Designing a minibinder against a glutamyl-tRNA amidotransferase

This site poses a problem of mixed chemistry: its helices set greasy side chains among acidic and basic ones, so a binder must cover nonpolar surface while accommodating both charges. The target is glutamyl-tRNA amidotransferase from the Microgenomates group, possibly a single domain.

Target sequence: MTLFDKIQSDLKEAQLKQEQLKVSTLRLLLSEIRYAEIQKRQGERSELSDDEIILVVQREVKKRKEAAAGFKQGGRIEAADKEENEAKILEEYLPQQLSDEELTKLVEQAITDTGAASISEMGKVIGLVMGQVKGRSDGARISALVQQRVKQKLING

Starting 84-residue binder: DEEEEDEFIETMAEAAFRRILQEEMDEIYDILREEAKKAGLPDEEIEELEEAIEEFFLYILFNFRRALRYVMFRRRDRRRRRRR

In silico complex, binder last:
């Protein structure tokens, strides 16, 4: 069963259970997947793979988490809660997230493998780690760790 | 920086619009269900109308996003021209 089939099945179940927030969240996700398929169109391929759907889901989770933080900072707690609840619904389709320890090990290995010694080389390290995590961490988390570790290496080295 | 600020503005503008749109959609659904029930429409026809309304709201949201991207593109373009 593909990830797309699981999302459709979960939407149908949510409709039967009258889970309004889940229904609206999954309908929008399916529309985002369709939009991404149109943008990607190359020759005859019209469907996203499971890995590509994970990237769409990851982007949509990031949007909700950023919005929740912004609403909370602005005192809009009800709006923030709705964004967080939508994010939780979407997170069910992501693979298990890497722990801080696991991600740090990947970042340090990537710095070692690339030989990165400067802030200008951070993009190379970030790109390598992004390809390895495959949806188990977002790009902001990776970027922050790479920046921290490259700066630490410059100070110690 | 200016790119992070732009991304934040886009995220919050879309999120705020999505919250407003969802709130209006919930109100429309309540009215639709009440009036359809009074008119004696079968549940299948009510569901079909709700799906059409949802498709319309998704259309509105996606067009808002396109407009927002255009506005933010113009903002970045103006900044580049001033720096030249």
């Amino acid at each position: 069963m593909t990830l797309f089939d699981k999302i459709q099945s979960d939407l149908k179940e949510a409709q039967l259970k009258q889970e309004q927030l889940k229904v609206s969240t999954l309908r929008l996700l399916l529309s985002e997947i369709r939009y991404a398929e149109i943008q990607k169109r190359q020759g005859e391929r019209s469907e996203l793979s499971d890995d590509e759907i994970i990237l769409v889901v990851q982007r949509e989770v990031k949007k909700r988490k950023e919005a929740a933080a912004g609403f909370k900072q602005g005192g809009r707690i009800e709006a923030a809660d709705k964004e967080e609840n939508e994010a939780k619904i979407l997170e069910e389709y992501l693979p298990q997230q890497l722990s801080d320890e696991e991600l740090t090990k990947l970042v340090e290995q990537a710095i070692t493998d690339t030989g990165a010694a400067s802030i200008s080389e951070m993009g190379k390290v970030i790109g390598l780690v992004m390809g390895q995590v495959k949806g188990r961490s977002d790009g902001a988390r990776i970027s922050a760790l790479v920046q921290q570790r490259v700066k630490q290496k410059l100070i110690n080295g | 920086d200016e790119e992070e600020e732009d991304e934040f503005i886009e995220t919050m503008a879309e999120a705020a619009f999505r919250r407003i749109l969802q709130e209006e959609m919930d109100e429309i659904y309540d009215i639709l269900r009440e009036e359809a029930k009074k008119a004696g429409l079968p549940d299948e026809e009510i569901e079909e109308l709700e799906e059409a309304i949802e498709e319309f709201f998704l259309y509105i949201l996606f067009n808002f996003r396109r407009a927002l991207r255009y506005v933010m593109f113009r903002r970045r373009d103006r900044r580049r021209r001033r720096r030249r």

All structures and binding effects here are computed, not measured. Mutated residues belong to the binder, and the partners they contact belong to the target.

1. Problem: Is the interaction likely to be reinforced by Glu51→Trp + Glu54→Arg + Arg65→Ser? On helix 2, Glu51 grazes target Arg27, Glu54 forms a salt bridge with it, and Arg65 pairs with Glu32. Solution: No, likely undermined. The binder shifts, setting Trp51 against Arg34 and Arg54 against Ser31. Losing both salt bridges probably outweighs these contacts.

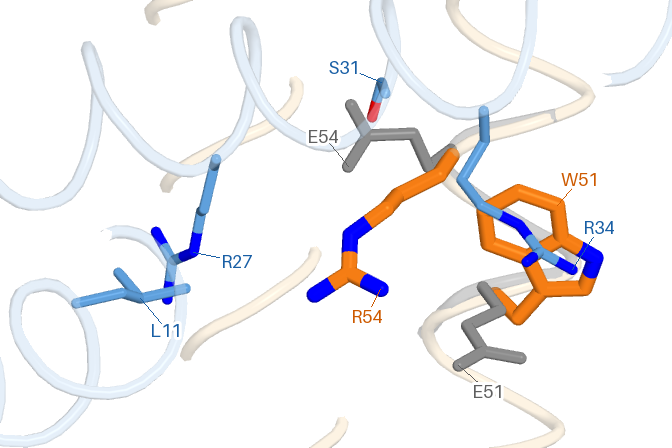
Glu54→Arg and Glu51→Trp near target Arg27, Ser31 and Arg34 (blue), with old side chains (gray) overlaid on new (orange). Here and below, any dashes link polar atoms that lie close in one sampled model; the text follows the consensus of the predictions, so the two can differ.

2. Problem: Does Thr11→Gln + Leu58→Glu + Phe62→Met bring a predicted affinity gain? Thr11 skims target Ala67, Leu58 and Phe62 cover Leu28, and Phe62 also meets Tyr35. Solution: No, predicted affinity drops sharply. No reliable binding mode emerges, perhaps because a carboxylate suits greasy Leu28 poorly.

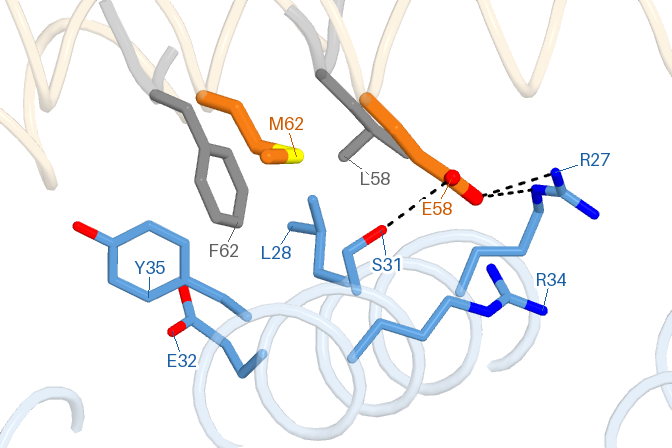
Leu58→Glu and Phe62→Met with target Leu28, Ser31, Glu32 and Tyr35.

3. Problem: Which way does modelled affinity move with Met12→Tyr + Tyr29→Leu + Arg65→Phe? Met12 rests on target Ala67, Gly70 and Phe71, Tyr29 brushes Arg27, and Arg65 pairs with Glu32. Solution: Steeply downward. The binder's placement becomes uncertain; crowding at position 12 or the lost salt bridge could be responsible.

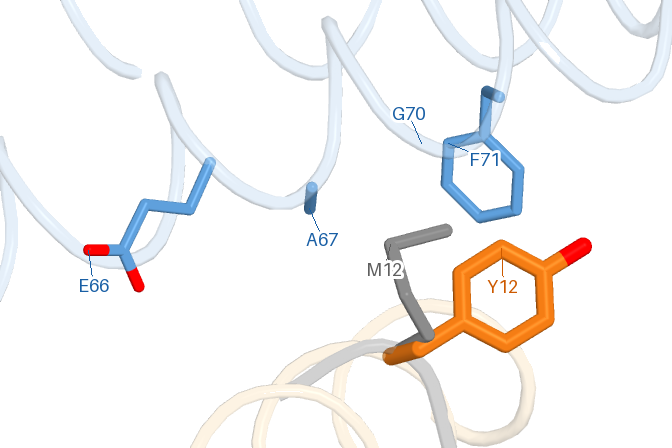
Met12→Tyr with target Ala67, Gly70 and Phe71.

4. Problem: Is binding likely to be reinforced by Thr11→Ala + Glu54→Lys + Arg69→Leu? Glu54 pairs with target Arg27, while Thr11 and Arg69 make glancing contacts. Solution: No, likely undermined. Although binder Glu51 takes over the salt bridge, Lys54 sits against Arg27 and probably repels it.

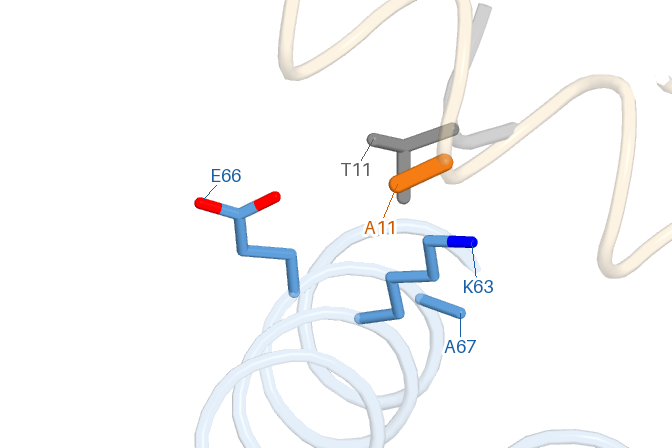
Thr11→Ala with target Lys63, Glu66 and Ala67.

5. Problem: Is Phe8→Met + Arg18→Val + Phe62→His a gain-of-affinity change? Phe8 covers target Gly70, Arg18 pairs with Glu83, and Phe62 lies between Leu28 and Tyr35. Solution: No, it greatly reduces predicted affinity. No dependable complex appears, plausibly because two hydrophobic rings and a salt bridge go together.

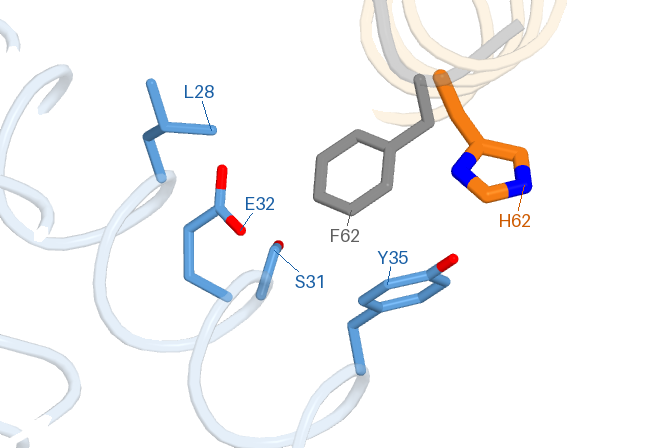
Phe62→His overlaid on the earlier pose, with target Leu28, Glu32 and Tyr35.

6. Problem: Where does computed affinity go with Phe8→Gly + Arg18→Glu + Glu54→Asp? The original residues meet target Gly70, Glu83 and Arg27, respectively. Solution: Far downward, with no trustworthy pose. Glycine may loosen helix 1, and Glu18 cannot preserve the bridge to Glu83.

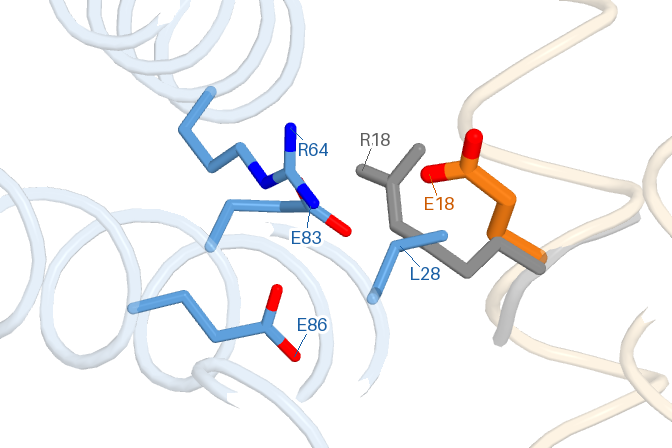
Arg18→Glu overlaid on the earlier pose, with target Arg64, Glu83 and Glu86.

7. Problem: Is Arg18→Glu + Leu58→Ile + Leu61→Ile likely to reinforce the interaction? Arg18 sits between target Arg64 and Glu83, and both leucines touch Leu28. Solution: No, likely undermined. In a shifted pose, Glu18 pairs with Lys63 and Arg64 but approaches Glu32 and Glu60, while the isoleucines leave Leu28. Repulsion and altered packing may outweigh the new bridges.

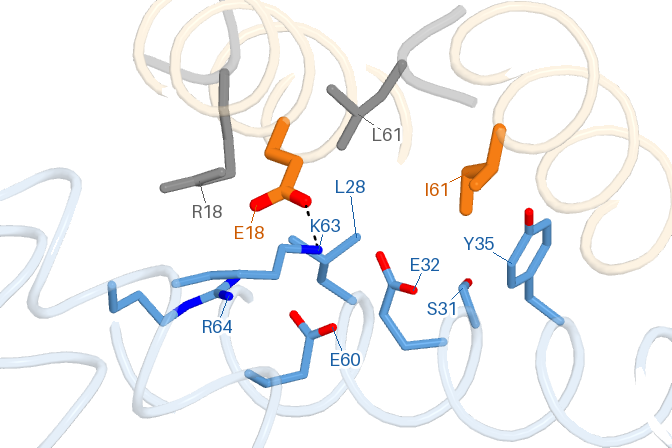
Arg18→Glu and Leu61→Ile with target Leu28, Tyr35, Lys63 and Arg64.

8. Problem: Does Thr11→Ile + Phe62→Thr + Arg65→Tyr raise predicted affinity? Thr11 skims target Glu66 and Ala67, Phe62 contacts Leu28 and Tyr35, and Arg65 pairs with Glu32 beside positively charged Lys63. Solution: Yes, predicted affinity improves, making this the best design so far. The binder repositions: Ile11 nestles against Glu66 and Ala67, Thr62 keeps Tyr35, and Tyr65 touches Tyr35 while hydrogen-bonding to Glu32 and Lys63. A neutral hydroxyl plausibly suits these opposite charges, though the three contributions cannot be separated.

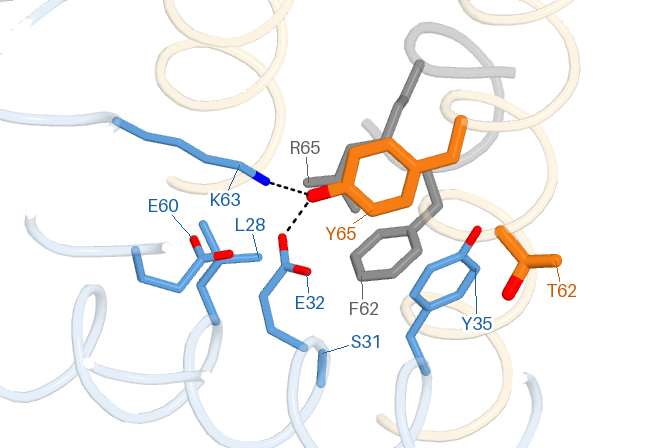
Arg65→Tyr and Phe62→Thr with target Glu32, Tyr35 and Lys63.

9. Problem: Which direction does modelled affinity take with Arg19→Ile + Leu21→Phe + Arg33→Ala + Glu54→Lys? Arg19 rests on target Phe71 and Ala79, Leu21 and Arg33 make marginal contacts, and Glu54 now pairs with Arg34. Solution: Sharply downward. Ile19 keeps both partners, but the binder shifts and the Arg34 bridge disappears, which may explain part of the loss.

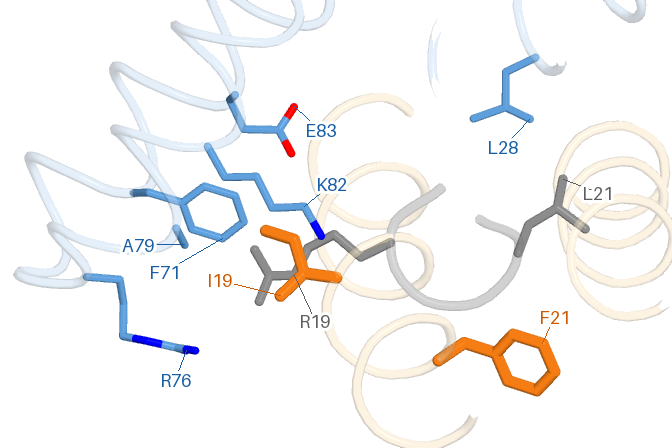
Arg19→Ile and Leu21→Phe with target Leu28, Phe71 and Ala79.

10. Problem: Is binding likely to be reinforced by Arg18→Trp + Leu21→Met + Met25→Lys + Leu61→Tyr? Arg18 bridges to target Glu83 and Glu86, Leu21 grazes Leu28, Met25 lies along Arg27, and Leu61 covers Leu28, Ser31 and Glu32. Solution: No, likely severely undermined, with no convincing pose. The larger rings may not fit, and Lys25 could repel Arg27.

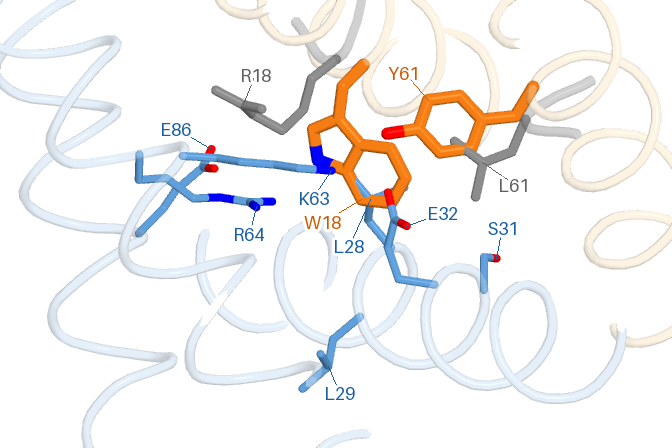
Arg18→Trp and Leu61→Tyr overlaid on the earlier pose, with target Leu28, Glu32 and Arg64.

11. Problem: Is Glu7→Lys + Glu23→Lys + Glu27→Lys a gain-of-affinity change? None of these helix 1 glutamates consistently touches the target. Solution: Yes, computed affinity improves, and the mutations carry forward. Only Lys7 reaches the target, grazing Glu66, so contacts do not explain the gain. Reduced repulsion among the binder's many acidic residues is one possibility.

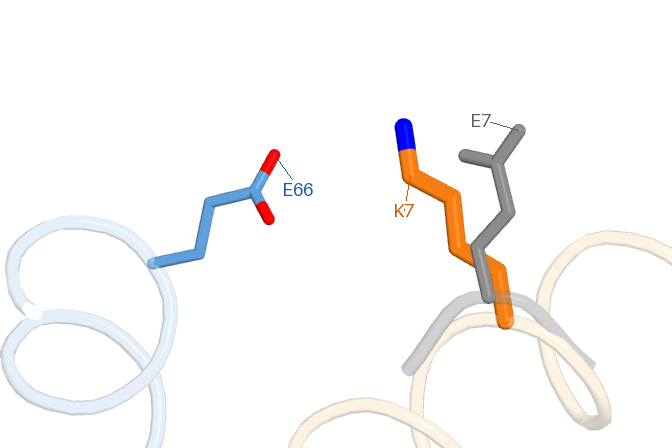
Glu7→Lys with target Glu66.

12. Problem: Which way does predicted affinity move with Glu24→Ala + Asp26→Glu + Arg33→Tyr + Pro42→Ser? Asp26 hydrogen-bonds to target Gln20 and Ser24 and pairs with Arg27; the others, including loop residue Pro42, lack lasting contacts. Solution: Upward, and this becomes the best design so far. Glu26 merely leans on Gln20, while Tyr33 hydrogen-bonds to Gln15. That bond may help, as may the stronger helix preference of Ala24 and Glu26.

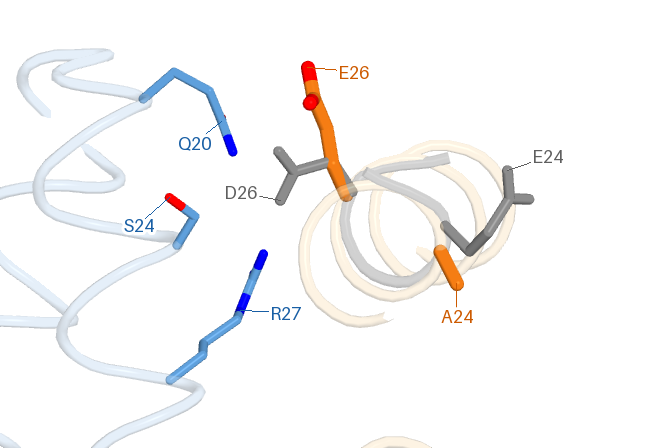
Asp26→Glu and Glu24→Ala with target Gln20, Ser24 and Arg27.

13. Problem: Is Arg19→Lys + Tyr33→Asn + Tyr65→Val likely to reinforce binding? Arg19 lies near target Arg76, Tyr33 bonds to Gln15, and Tyr65 to Glu32 and Lys63. Solution: No, likely greatly undermined. The binder moves and Lys19 pairs with Glu83 and Glu86, but Asn33 and Val65 lose contact, presumably lacking tyrosine's reach.

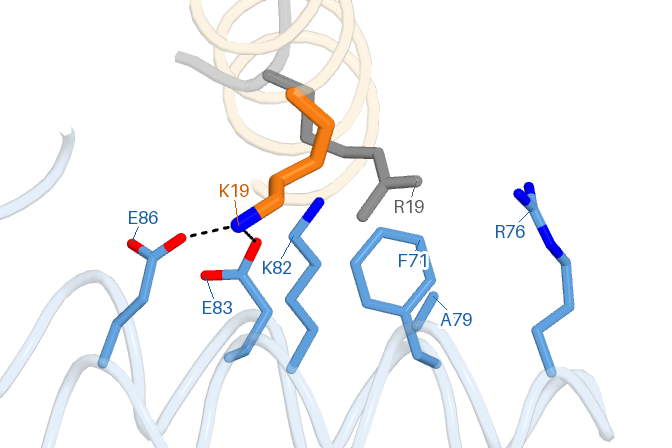
Arg19→Lys with target Arg76, Lys82, Glu83 and Glu86.

14. Problem: Does Met25→Gln + Glu35→Lys + Arg66→Ala raise expected affinity? Only Met25 has steady partners, target Arg27 and Leu28. Solution: No, predicted affinity is essentially unchanged, and the mutations are dropped. Gln25 only brushes those residues, suggesting that methionine's packing is dispensable.

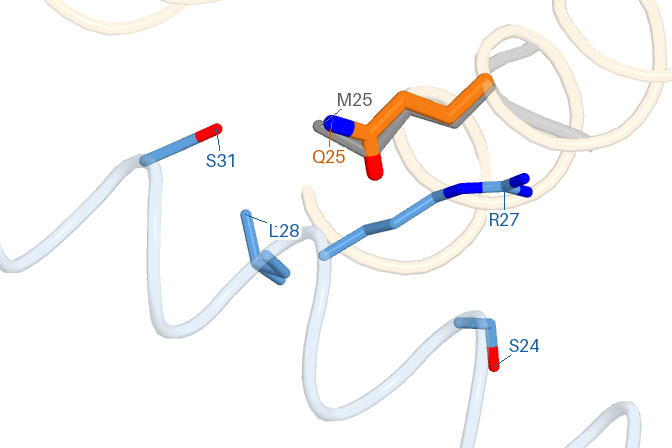
Met25→Gln with target Ser24, Arg27, Leu28 and Ser31.

15. Problem: Where does modelled affinity go with Arg18→Trp + Gln22→Arg + Leu61→Phe? Arg18 pairs with target Glu83, Gln22 hydrogen-bonds to the Ser24 backbone, and Leu61 covers Ser31 and Glu32. Solution: Far downward. No reliable placement is found, perhaps because bulkier side chains disrupt closely fitted polar contacts.

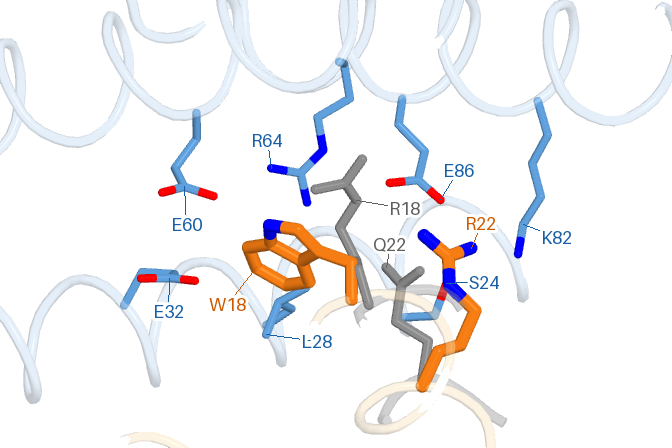
Arg18→Trp and Gln22→Arg overlaid on the earlier pose, with target Ser24, Leu28 and Arg64.

16. Problem: Is the interaction likely to be reinforced by Glu14→Met + Arg18→Met + Glu26→Pro? Glu14 pairs with target Lys63, Arg18 with Glu83, and Glu26 touches Gln20. Solution: No, likely much undermined, leaving the pose uncertain. Methionines cannot replace the salt bridges, and proline probably distorts helix 1.

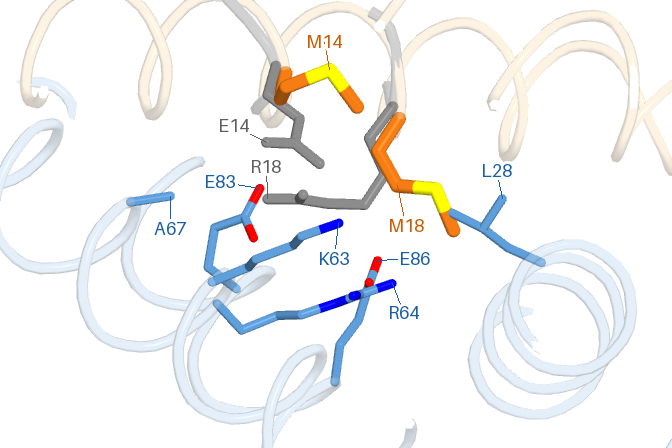
Arg18→Met and Glu14→Met overlaid on the earlier pose, with target Lys63, Arg64 and Glu83.

17. Problem: Is Ala13→Leu + Ala16→Asn + Met25→Gln a gain-of-affinity change? Neither alanine has a steady partner, while Met25 covers target Arg27 and Leu28. Solution: No, computed affinity stays about level, and the mutations are not kept. Asn16 and binder Arg19 gain contact with Phe71 while Gln25 loosens, again suggesting some tolerance at position 25.

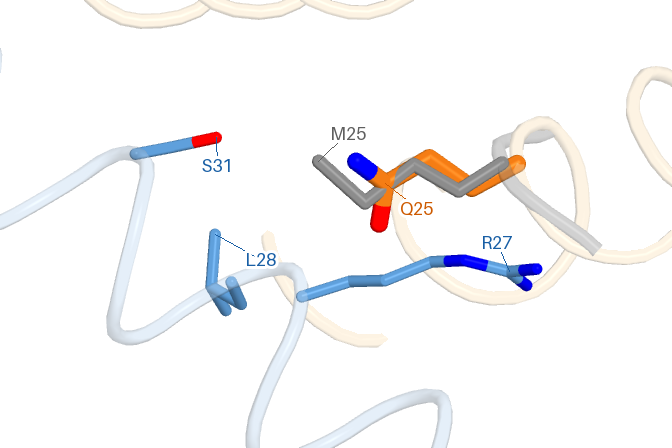
Met25→Gln with target Arg27, Leu28 and Ser31.

18. Problem: Which direction does predicted affinity move with Ile11→Lys + Phe57→Met + Tyr65→Met? Ile11 rests on target Glu66 and Ala67, Phe57 grazes Ser31, and Tyr65 engages Glu32, Tyr35 and Lys63. Solution: Steeply downward. The binder shifts and Lys11 pairs with Glu66, but neither methionine holds a contact. The new bridge apparently cannot offset the lost packing and hydrogen bonds.

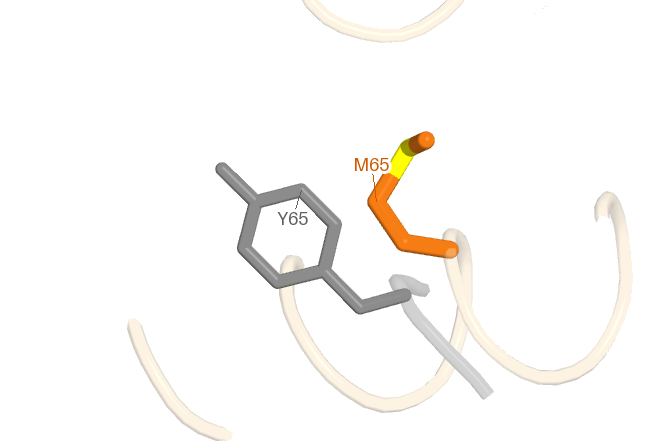
Tyr65→Met, with the old binder overlaid on the new pose and no target residue in drawing range.

The best design overall comes from step 12, includes the mutations of steps 8 and 11, and is predicted to bind far better than the start.

Final sequence: DEEEEDKFIEIMAEAAFRRILQKAMEKIYDILYEEAKKAGLSDEEIEELEEAIEEFFLYILTNFYRALRYVMFRRRDRRRRRRR

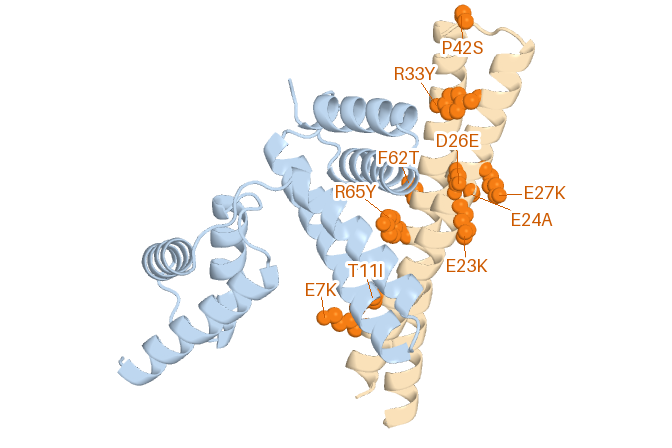
The final complex, with the target pale blue, the binder pale orange and mutated side chains as orange spheres.

The predictions favor nonpolar side chains at binder positions 8, 11, 12 and 15, covering the target helix around Ala67, Gly70 and Phe71. Polar contacts continue along helix 1: Glu14 to target Lys63, Arg18 to Glu83, Gln22 to Ser24 and Tyr33 to Gln15. On helix 2, they favor leucines at 58 and 61 against the target stretch from Ser31 to Ile38, and a tyrosine at 65 linking Glu32 and Lys63.

They disfavor replacing binder Arg18 or Tyr65, placing a positive charge at 54, putting aromatic rings at 61, and introducing helix breakers. Each warning rests on combined mutations, so individual blame remains an inference. New salt bridges alone offer little assurance, since several accompany a shifted pose and weaker predicted binding.